A beta strand and a neighbouring helix present an awkward chemical mixture: backbone groups that need hydrogen bonds, acidic side chains that prefer water, and greasy ones that prefer cover. A nanobody faced that mixture on a Streptomyces protein containing a resolvase/invertase-type recombinase catalytic domain.

The target: MRPPSGTPLAFIYDRCATDRKVILRLRLDACRAQAEELGWEIAGEWVDDGDNALTNDRRPAFDSMCDVMAEYGRARLVLCLVHDWDRIARDGIASSVLRRRVMLAGGHCETASGESDDHAPGALATPSVRVP

The starting nanobody: QVQLQESGGGLVQAGDSLRLSCAASGREFDSVSMGWFRQAPGKEREFVAASTGSGIYADSVKGRFTISRNNAKNTVYLQMNSLKPEDTAVYYCVAWPKGGVFSGVTPIVVKYWGQGTQVTVSS

This is the structural model for those sequences.
């Protein structure tokens, strides 16, 4: 399959361990604003909450997001868009595992501030996003 | 696989109410979220409602439409009150992979579409 030249399809993900709907809404709005600024299409928003965001490694919304990404990633550019890396996991090892699952689904992860794990962190400045 | 069958469409007058039903069958019914889209003639399909939490609704139908679910019957309902001619459309029952959708989905990720049921609202 040839790589598509079309508009990326963003899958917005969040996790919220508390009933903090105002903060969740603000984070999701930031993700939507970033996607709109970059001209990306939005597939939807997947949110793990309550116990699914806390002590269990089970993430049913994350799992569902990856399954849907795999279906579309064969034909178009797909990515997981989060407000910040803590939305995936605070623990670095857990974060690396979950972000690898996104890569196995055919995509990569980006933050609402423009950071991307598609490339290694560069030289001088802040992490991971390769902005000159 | 999930199969979706809508019913309850028809011709009504403005201000009337109508209730759509969608019976779901097949294995993996517990693995999908369900909702409704509609398509007016010459227009794109648009999200109407999702049966998640207390319900998610498009702005154009908030306060008039109510989505509900009977898990024992694997059936989702759309109660449509105060119908307007602008509600005239084919209504599709839809399903997508289960997850914590916050504000609805776009047609790109809908996995299963029903055949549609026509709702016509005359003035």
């Amino acid at each position: 399959m040839r790589p598509p030249s079309g508009t990326p399809l963003a899958f917005i993900y969040d996790r919220c361990a508390t009933d903090r709907k105002v903060i969740l809404r603000l984070r999701l709005d930031a993700c939507r604003a970033q996607a709109e600024e970059l001209g990306w299409e939005i597939a939807g928003e997947w949110v793990d909450d309550g116990d699914n965001a806390l002590t269990n490694d089970r993430r049913p919304a994350f799992d569902s997001m990856c399954d849907v990404m795999a279906e579309y990633g064969r034909a178009r550019l797909v990515l997981c868009l989060v407000h910040d890396w803590d939305r995936i996991a605070r623990d670095g090892i857990a974060s690396s595992v979950l972000r690898r699952r996104v890569m196995l689904a055919g995509g990569h992860c980006e933050t609402a501030s423009g950071e991307s794990d598609d490339h290694a962190p560069g030289a001088l400045a802040t992490p991971s996003v390769r902005v000159p | 696989q999930v199969q979706l069958q809508e019913s309850g469409g028809g011709l009504v007058q403005a201000g009337d109410s109508l209730r759509l039903s969608c019976a779901a069958s097949g294995r993996e019914f517990d693995s999908v979220s369900m909702g409704w889209f509609r398509q007016a003639p010459g227009k794109e399909r648009e999200f109407v409602a999702a049966s998640t939490g207390s319900g998610i609704y498009a702005d154009s139908v908030k306060g008039r439409f109510t989505i509900s679910r009977n898990n024992a019957k694997n059936t989702v309902y759309l109660q449509m009150n105060s119908l307007k001619p602008e509600d005239t459309a084919v209504y599709y029952c839809v399903a997508w992979p289960k997850g914590g959708v916050f504000s609805g989905v776009t047609p790109i990720v809908v996995k299963y579409w029903g055949q549609g049921t026509q709702v016509t609202v005359s003035s």

However plausible they look, the structures and binding effects here were computed, never measured. Numbering runs sequentially along each chain, without an antibody scheme. Each design mutated the template, meaning the best nanobody so far. Initially, its CDR3 loop lay across the target's strand around E45 and helix around V68.

The first design changed G to L at position 100, where glycine made a backbone hydrogen bond with target V47. What this did to predicted binding was leave it about the same, so the template stayed. Leucine lost that bond and only grazed target E45, W46 and S64.

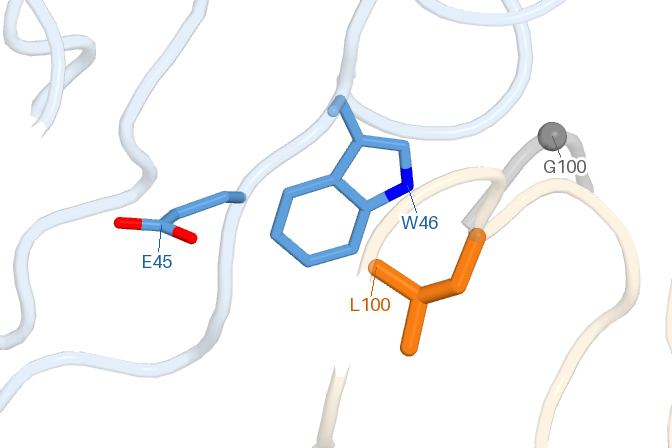
G to L at position 100 near target E45 and W46, overlaid on the new pose, with old side chains gray, new ones orange and target residues blue. These views use one predicted model apiece and draw its polar contacts as dashes; some don't hold up in repeat predictions, and the text doesn't count them.

Next came G to T at position 104, where glycine brushed target G44. Modelled engagement was comparable, and the template stayed. Threonine merely skimmed target G44 and E45, apparently adding little.

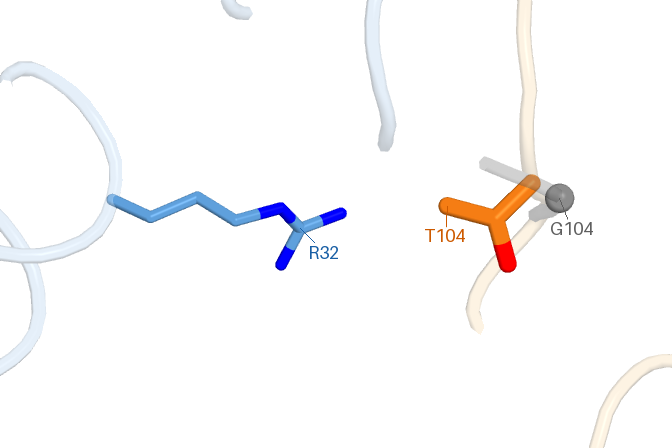
G to T at position 104, with target R32.

F to W at position 102 replaced a ring resting on target L24, L28 and E45. The expected effect on affinity was negligible, and the mutation was dropped. Tryptophan traded L28 for V47 and made a backbone bond with E45, while binder T106 lost its bond to target A43. Gains and losses may have cancelled.

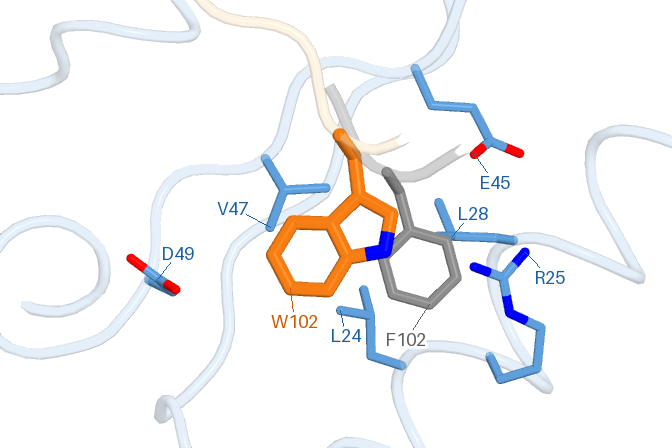
F to W at position 102, with target L24, L28, E45 and V47.

G to N at position 104 came with V to I at position 105, where the old residues grazed target G44 and A43, respectively. What the pair did to predicted binding was strengthen it greatly, making this the template. N104 bonded backbone to backbone with target E45, and I105 leaned on target W46. The pose shifted: binder F102 left target L24 and L28, while binder V101 reached target P60, A61 and S64. The loop probably fitted the strand better, though neither mutation could be credited alone.

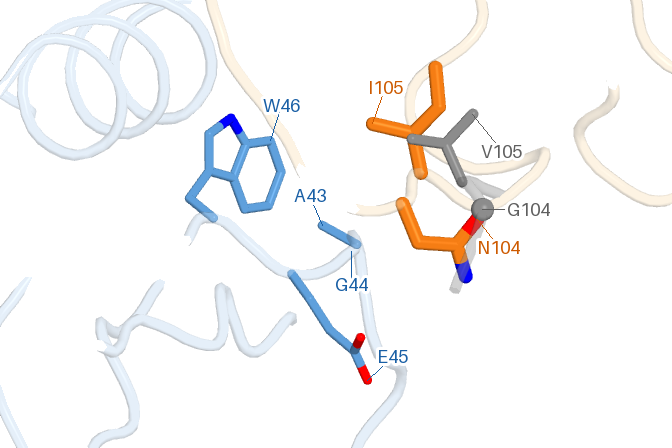
G to N at position 104 and V to I at position 105, with target A43 through W46.

Another design combined G to L at position 100 with K to R at position 111. The glycine now brushed target S64, and the lysine had no lasting contact. Modelled engagement fell sharply, so the template stayed. Leucine met target V68 and arginine formed a salt bridge with target E71, but binder P97 and I108 lost contact with target E71 and E41, respectively. Attractive new contacts may have come at the expense of the loop's overall fit.

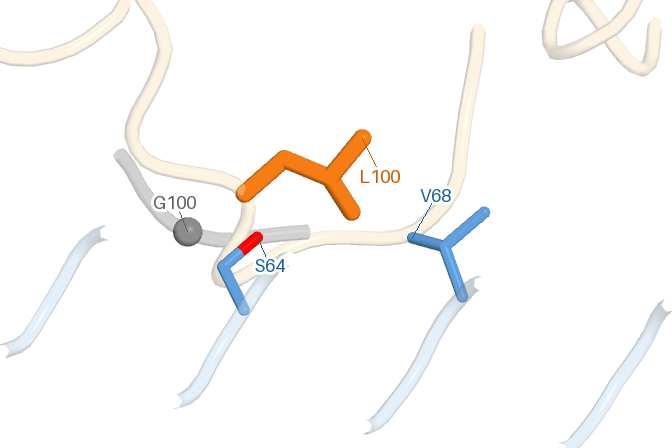
G to L at position 100, with target S64 and V68.

G to L at position 100 was also paired with S to D at position 33, in CDR1. The glycine skimmed target S64, while the serine had no steady partner. The expected effect on affinity was detrimental, and both were dropped. Aspartate found no partner either. Leucine again reached target V68, while binder V109 lost its backbone bond to target Y72. Perhaps the shifted pose accommodated leucine less easily than the original had.

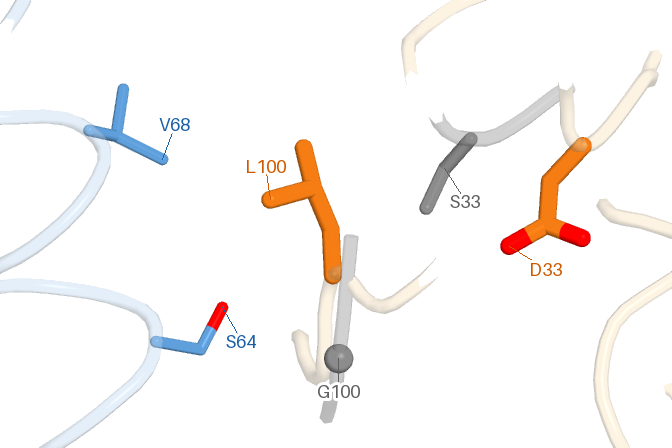
G to L at position 100 and S to D at position 33, with target S64 and V68.

V to Y at position 101 accompanied I to Q at position 105. Valine sat against target P60 and A61, its backbone bonded to S64, and isoleucine covered target W46. What these did to predicted binding was weaken it greatly, leaving the template in place. No reliable pose emerged, so crowding by tyrosine and loss of a greasy contact remained guesses.

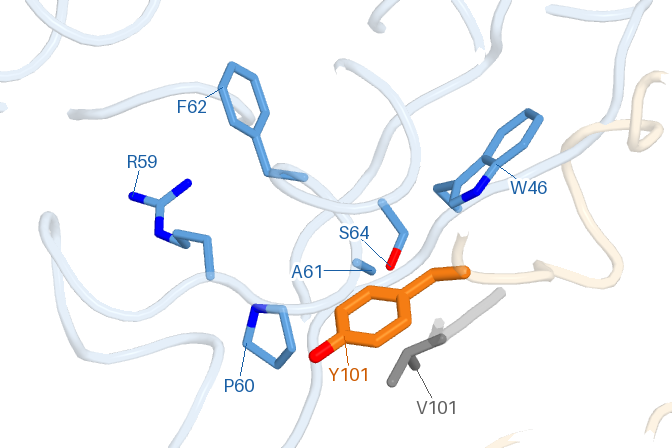
V to Y at position 101, overlaid on the template's pose, with target P60, A61 and S64.

V to I at position 101 altered that same valine, alongside F to W at position 102, whose ring now lay on target W46. Modelled engagement was much reduced, and neither was kept. Tryptophan contacted target W46 and S64, but isoleucine only grazed W46, V47 and A61, without valine's backbone bond. The added bulk may have unseated this stretch.

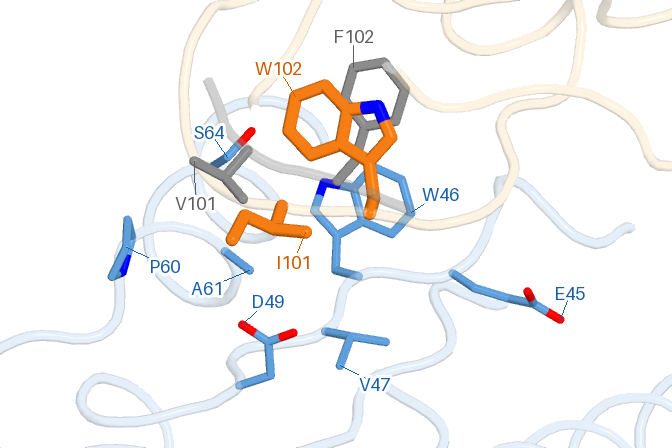
V to I at position 101 and F to W at position 102, with target W46, P60, A61 and S64.

K to W at position 98 replaced a lysine lying against target D67. The expected effect on affinity was beneficial, and this became the template. Tryptophan nestled against target W46, V68 and Y72 and hydrogen-bonded to Y72. Its broad ring, with one polar NH, probably suited this hydrophobic patch better than a flexible, charged chain.

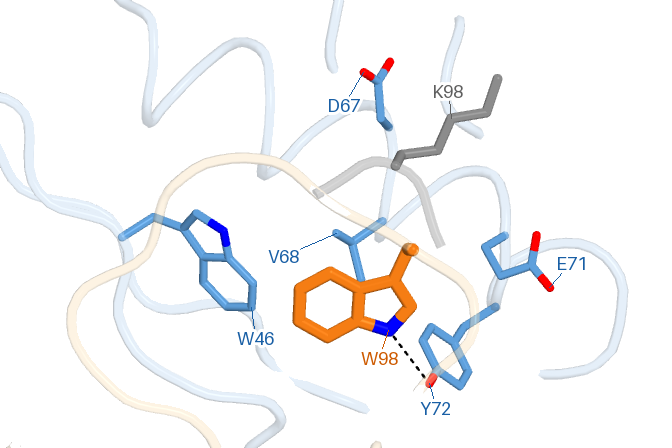
K to W at position 98, with target W46, D67, V68 and Y72.

G to Q at position 100 followed, at the glycine brushing target S64. What it did to predicted binding was weaken it severely, so the template stayed. Glutamine barely reached target W46 and S64, while binder W98 lost its W46 contact and Y72 bond. In this pose, glycine's small size or flexibility may have let its neighbours settle.

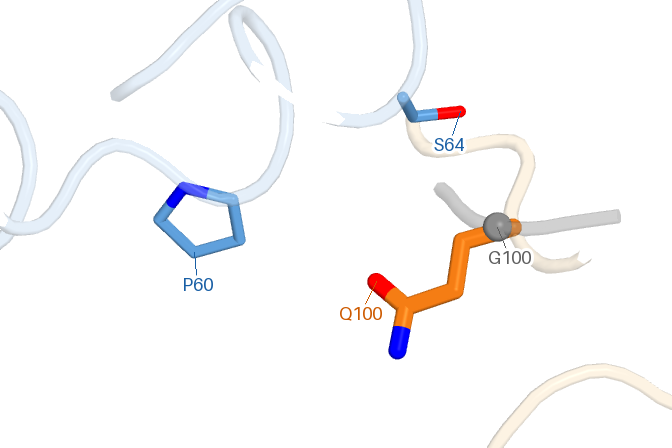
G to Q at position 100, with target P60 and S64.

G to L at position 100 then joined N to Y at position 104. Glycine skimmed target S64, while asparagine lay against target E45 and bonded to its backbone. Modelled engagement declined, and both were dropped. Tyrosine preserved the E45 contacts, and leucine grazed target S64 and V68. Binder W98 lost the same interactions as with glutamine, casting suspicion on position 100.

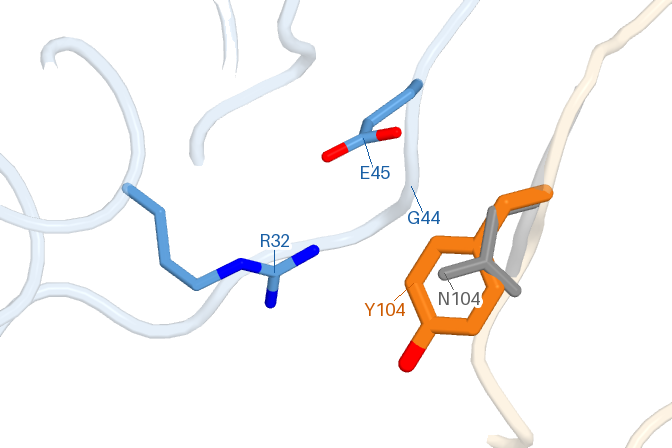
N to Y at position 104, with target R32, G44 and E45.

V to A at position 101 came with T to Q at position 106. Valine touched target P60 and A61 and bonded through its backbone to W46 and S64, while threonine lay on target I42 and A43, bonding to their backbones. The expected effect on affinity was strongly detrimental, so the template stayed. Alanine lost P60, and glutamine kept its packing and backbone bond but lacked threonine's side-chain bonds. Either loss could have mattered.

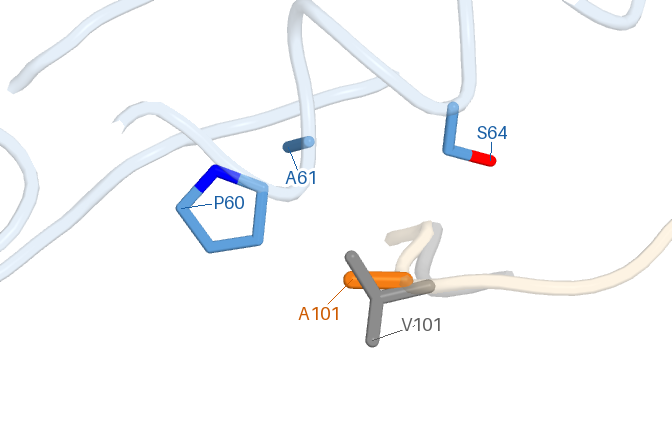
V to A at position 101, with target P60, A61 and S64.

W to K at position 98 was combined with K to D at position 111. Tryptophan contacted target W46, V68 and Y72, whereas the old lysine had no stable partner. What the pair did to predicted binding was weaken it greatly, and neither was kept. K98 held no lasting contact, and D111 only brushed target Y72. Losing the ring probably hurt, though the size of the drop suggested a cost from aspartate too, on this acidic surface.

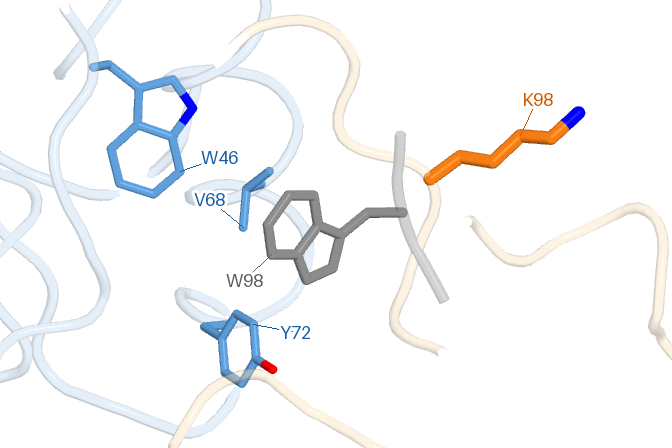
W to K at position 98, with target W46, V68 and Y72.

P to G at position 97 accompanied S to G at position 103. Proline grazed target E71, and serine lay against target E45, sharing a backbone bond. Modelled engagement dropped steeply, leaving the template unchanged. The pose was too uncertain to read, although the added glycines might have made the loop too floppy.

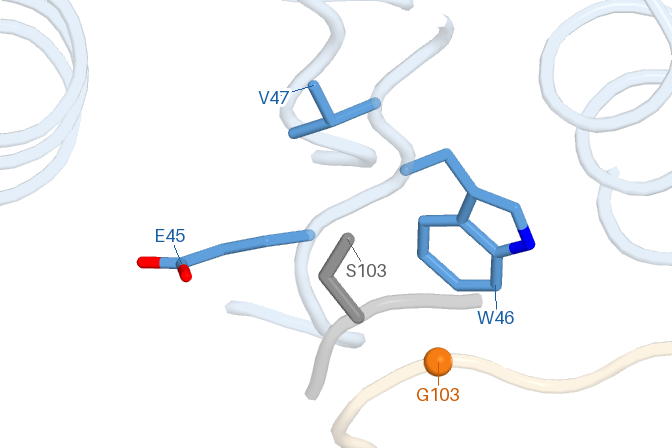
S to G at position 103, overlaid on the template's pose, with target E45, W46 and V47.

S to F at position 103 altered that same serine, together with V to M at position 109, which touched target A43 and Y72 and bonded to Y72 through its backbone. The expected effect on affinity was detrimental, and both were dropped. In a different pose, phenylalanine met target L24, R25 and L28, and methionine met G44, E45 and W46. This packing apparently failed to repay the lost backbone bonds.

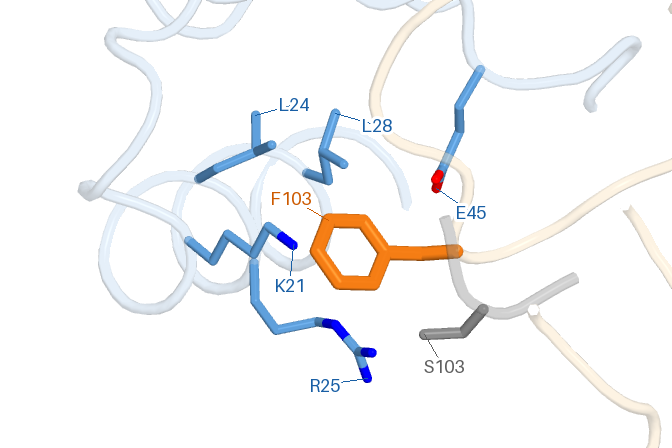
S to F at position 103, overlaid on the new pose, with target L24, R25, L28 and E45.

P to K at position 97 was paired with F to L at position 102. Proline skimmed target E71, and phenylalanine rested on target W46. What these did to predicted binding was weaken it greatly, so the template stayed. With no trustworthy pose, contacts offered no explanation, though both designs that replaced this proline had lacked one.

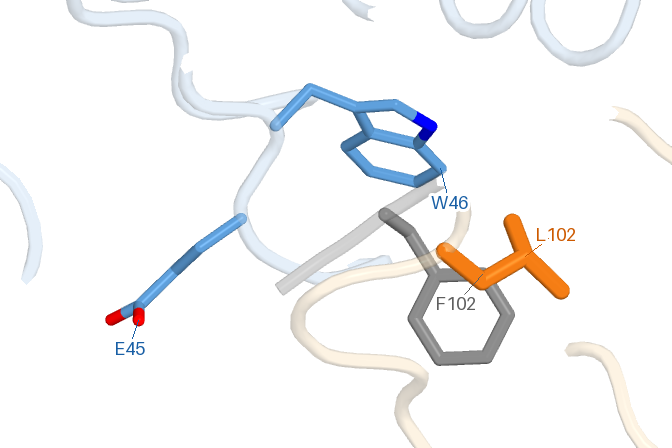
F to L at position 102, overlaid on the template's pose, with target E45 and W46.

The best design overall carried K to W at position 98, G to N at position 104 and V to I at position 105. It had a confidently modelled interface and was predicted to bind far better than the start.

Its sequence: QVQLQESGGGLVQAGDSLRLSCAASGREFDSVSMGWFRQAPGKEREFVAASTGSGIYADSVKGRFTISRNNAKNTVYLQMNSLKPEDTAVYYCVAWPWGGVFSNITPIVVKYWGQGTQVTVSS

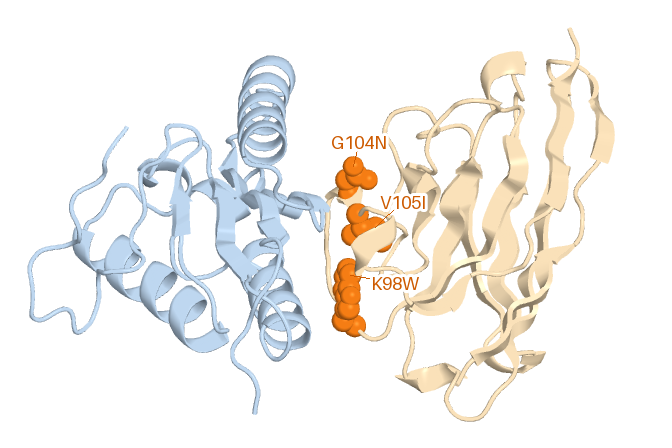
The final complex, with the target pale blue, the nanobody pale orange and mutated side chains as orange spheres.

The predictions favor a CDR3 that follows the target's backbone, with S103 and N104 bonded to target E45 and a threonine at 106 offering its hydroxyl to target I42 and A43. They favor tryptophan at 98 against target W46, V68 and Y72, an aromatic at 102 on W46, and compact valines at 101 and 109, against target P60 and A61 and target A43 and Y72, respectively. Binder I108 adds packing on target E41, and I105 is worth keeping with N104, though most of these preferences came from paired mutations or contacts alone. In this pose, the predictions argue against adding a side chain at 100, resizing V101, replacing P97, or chasing a salt bridge at the expense of the loop's fit.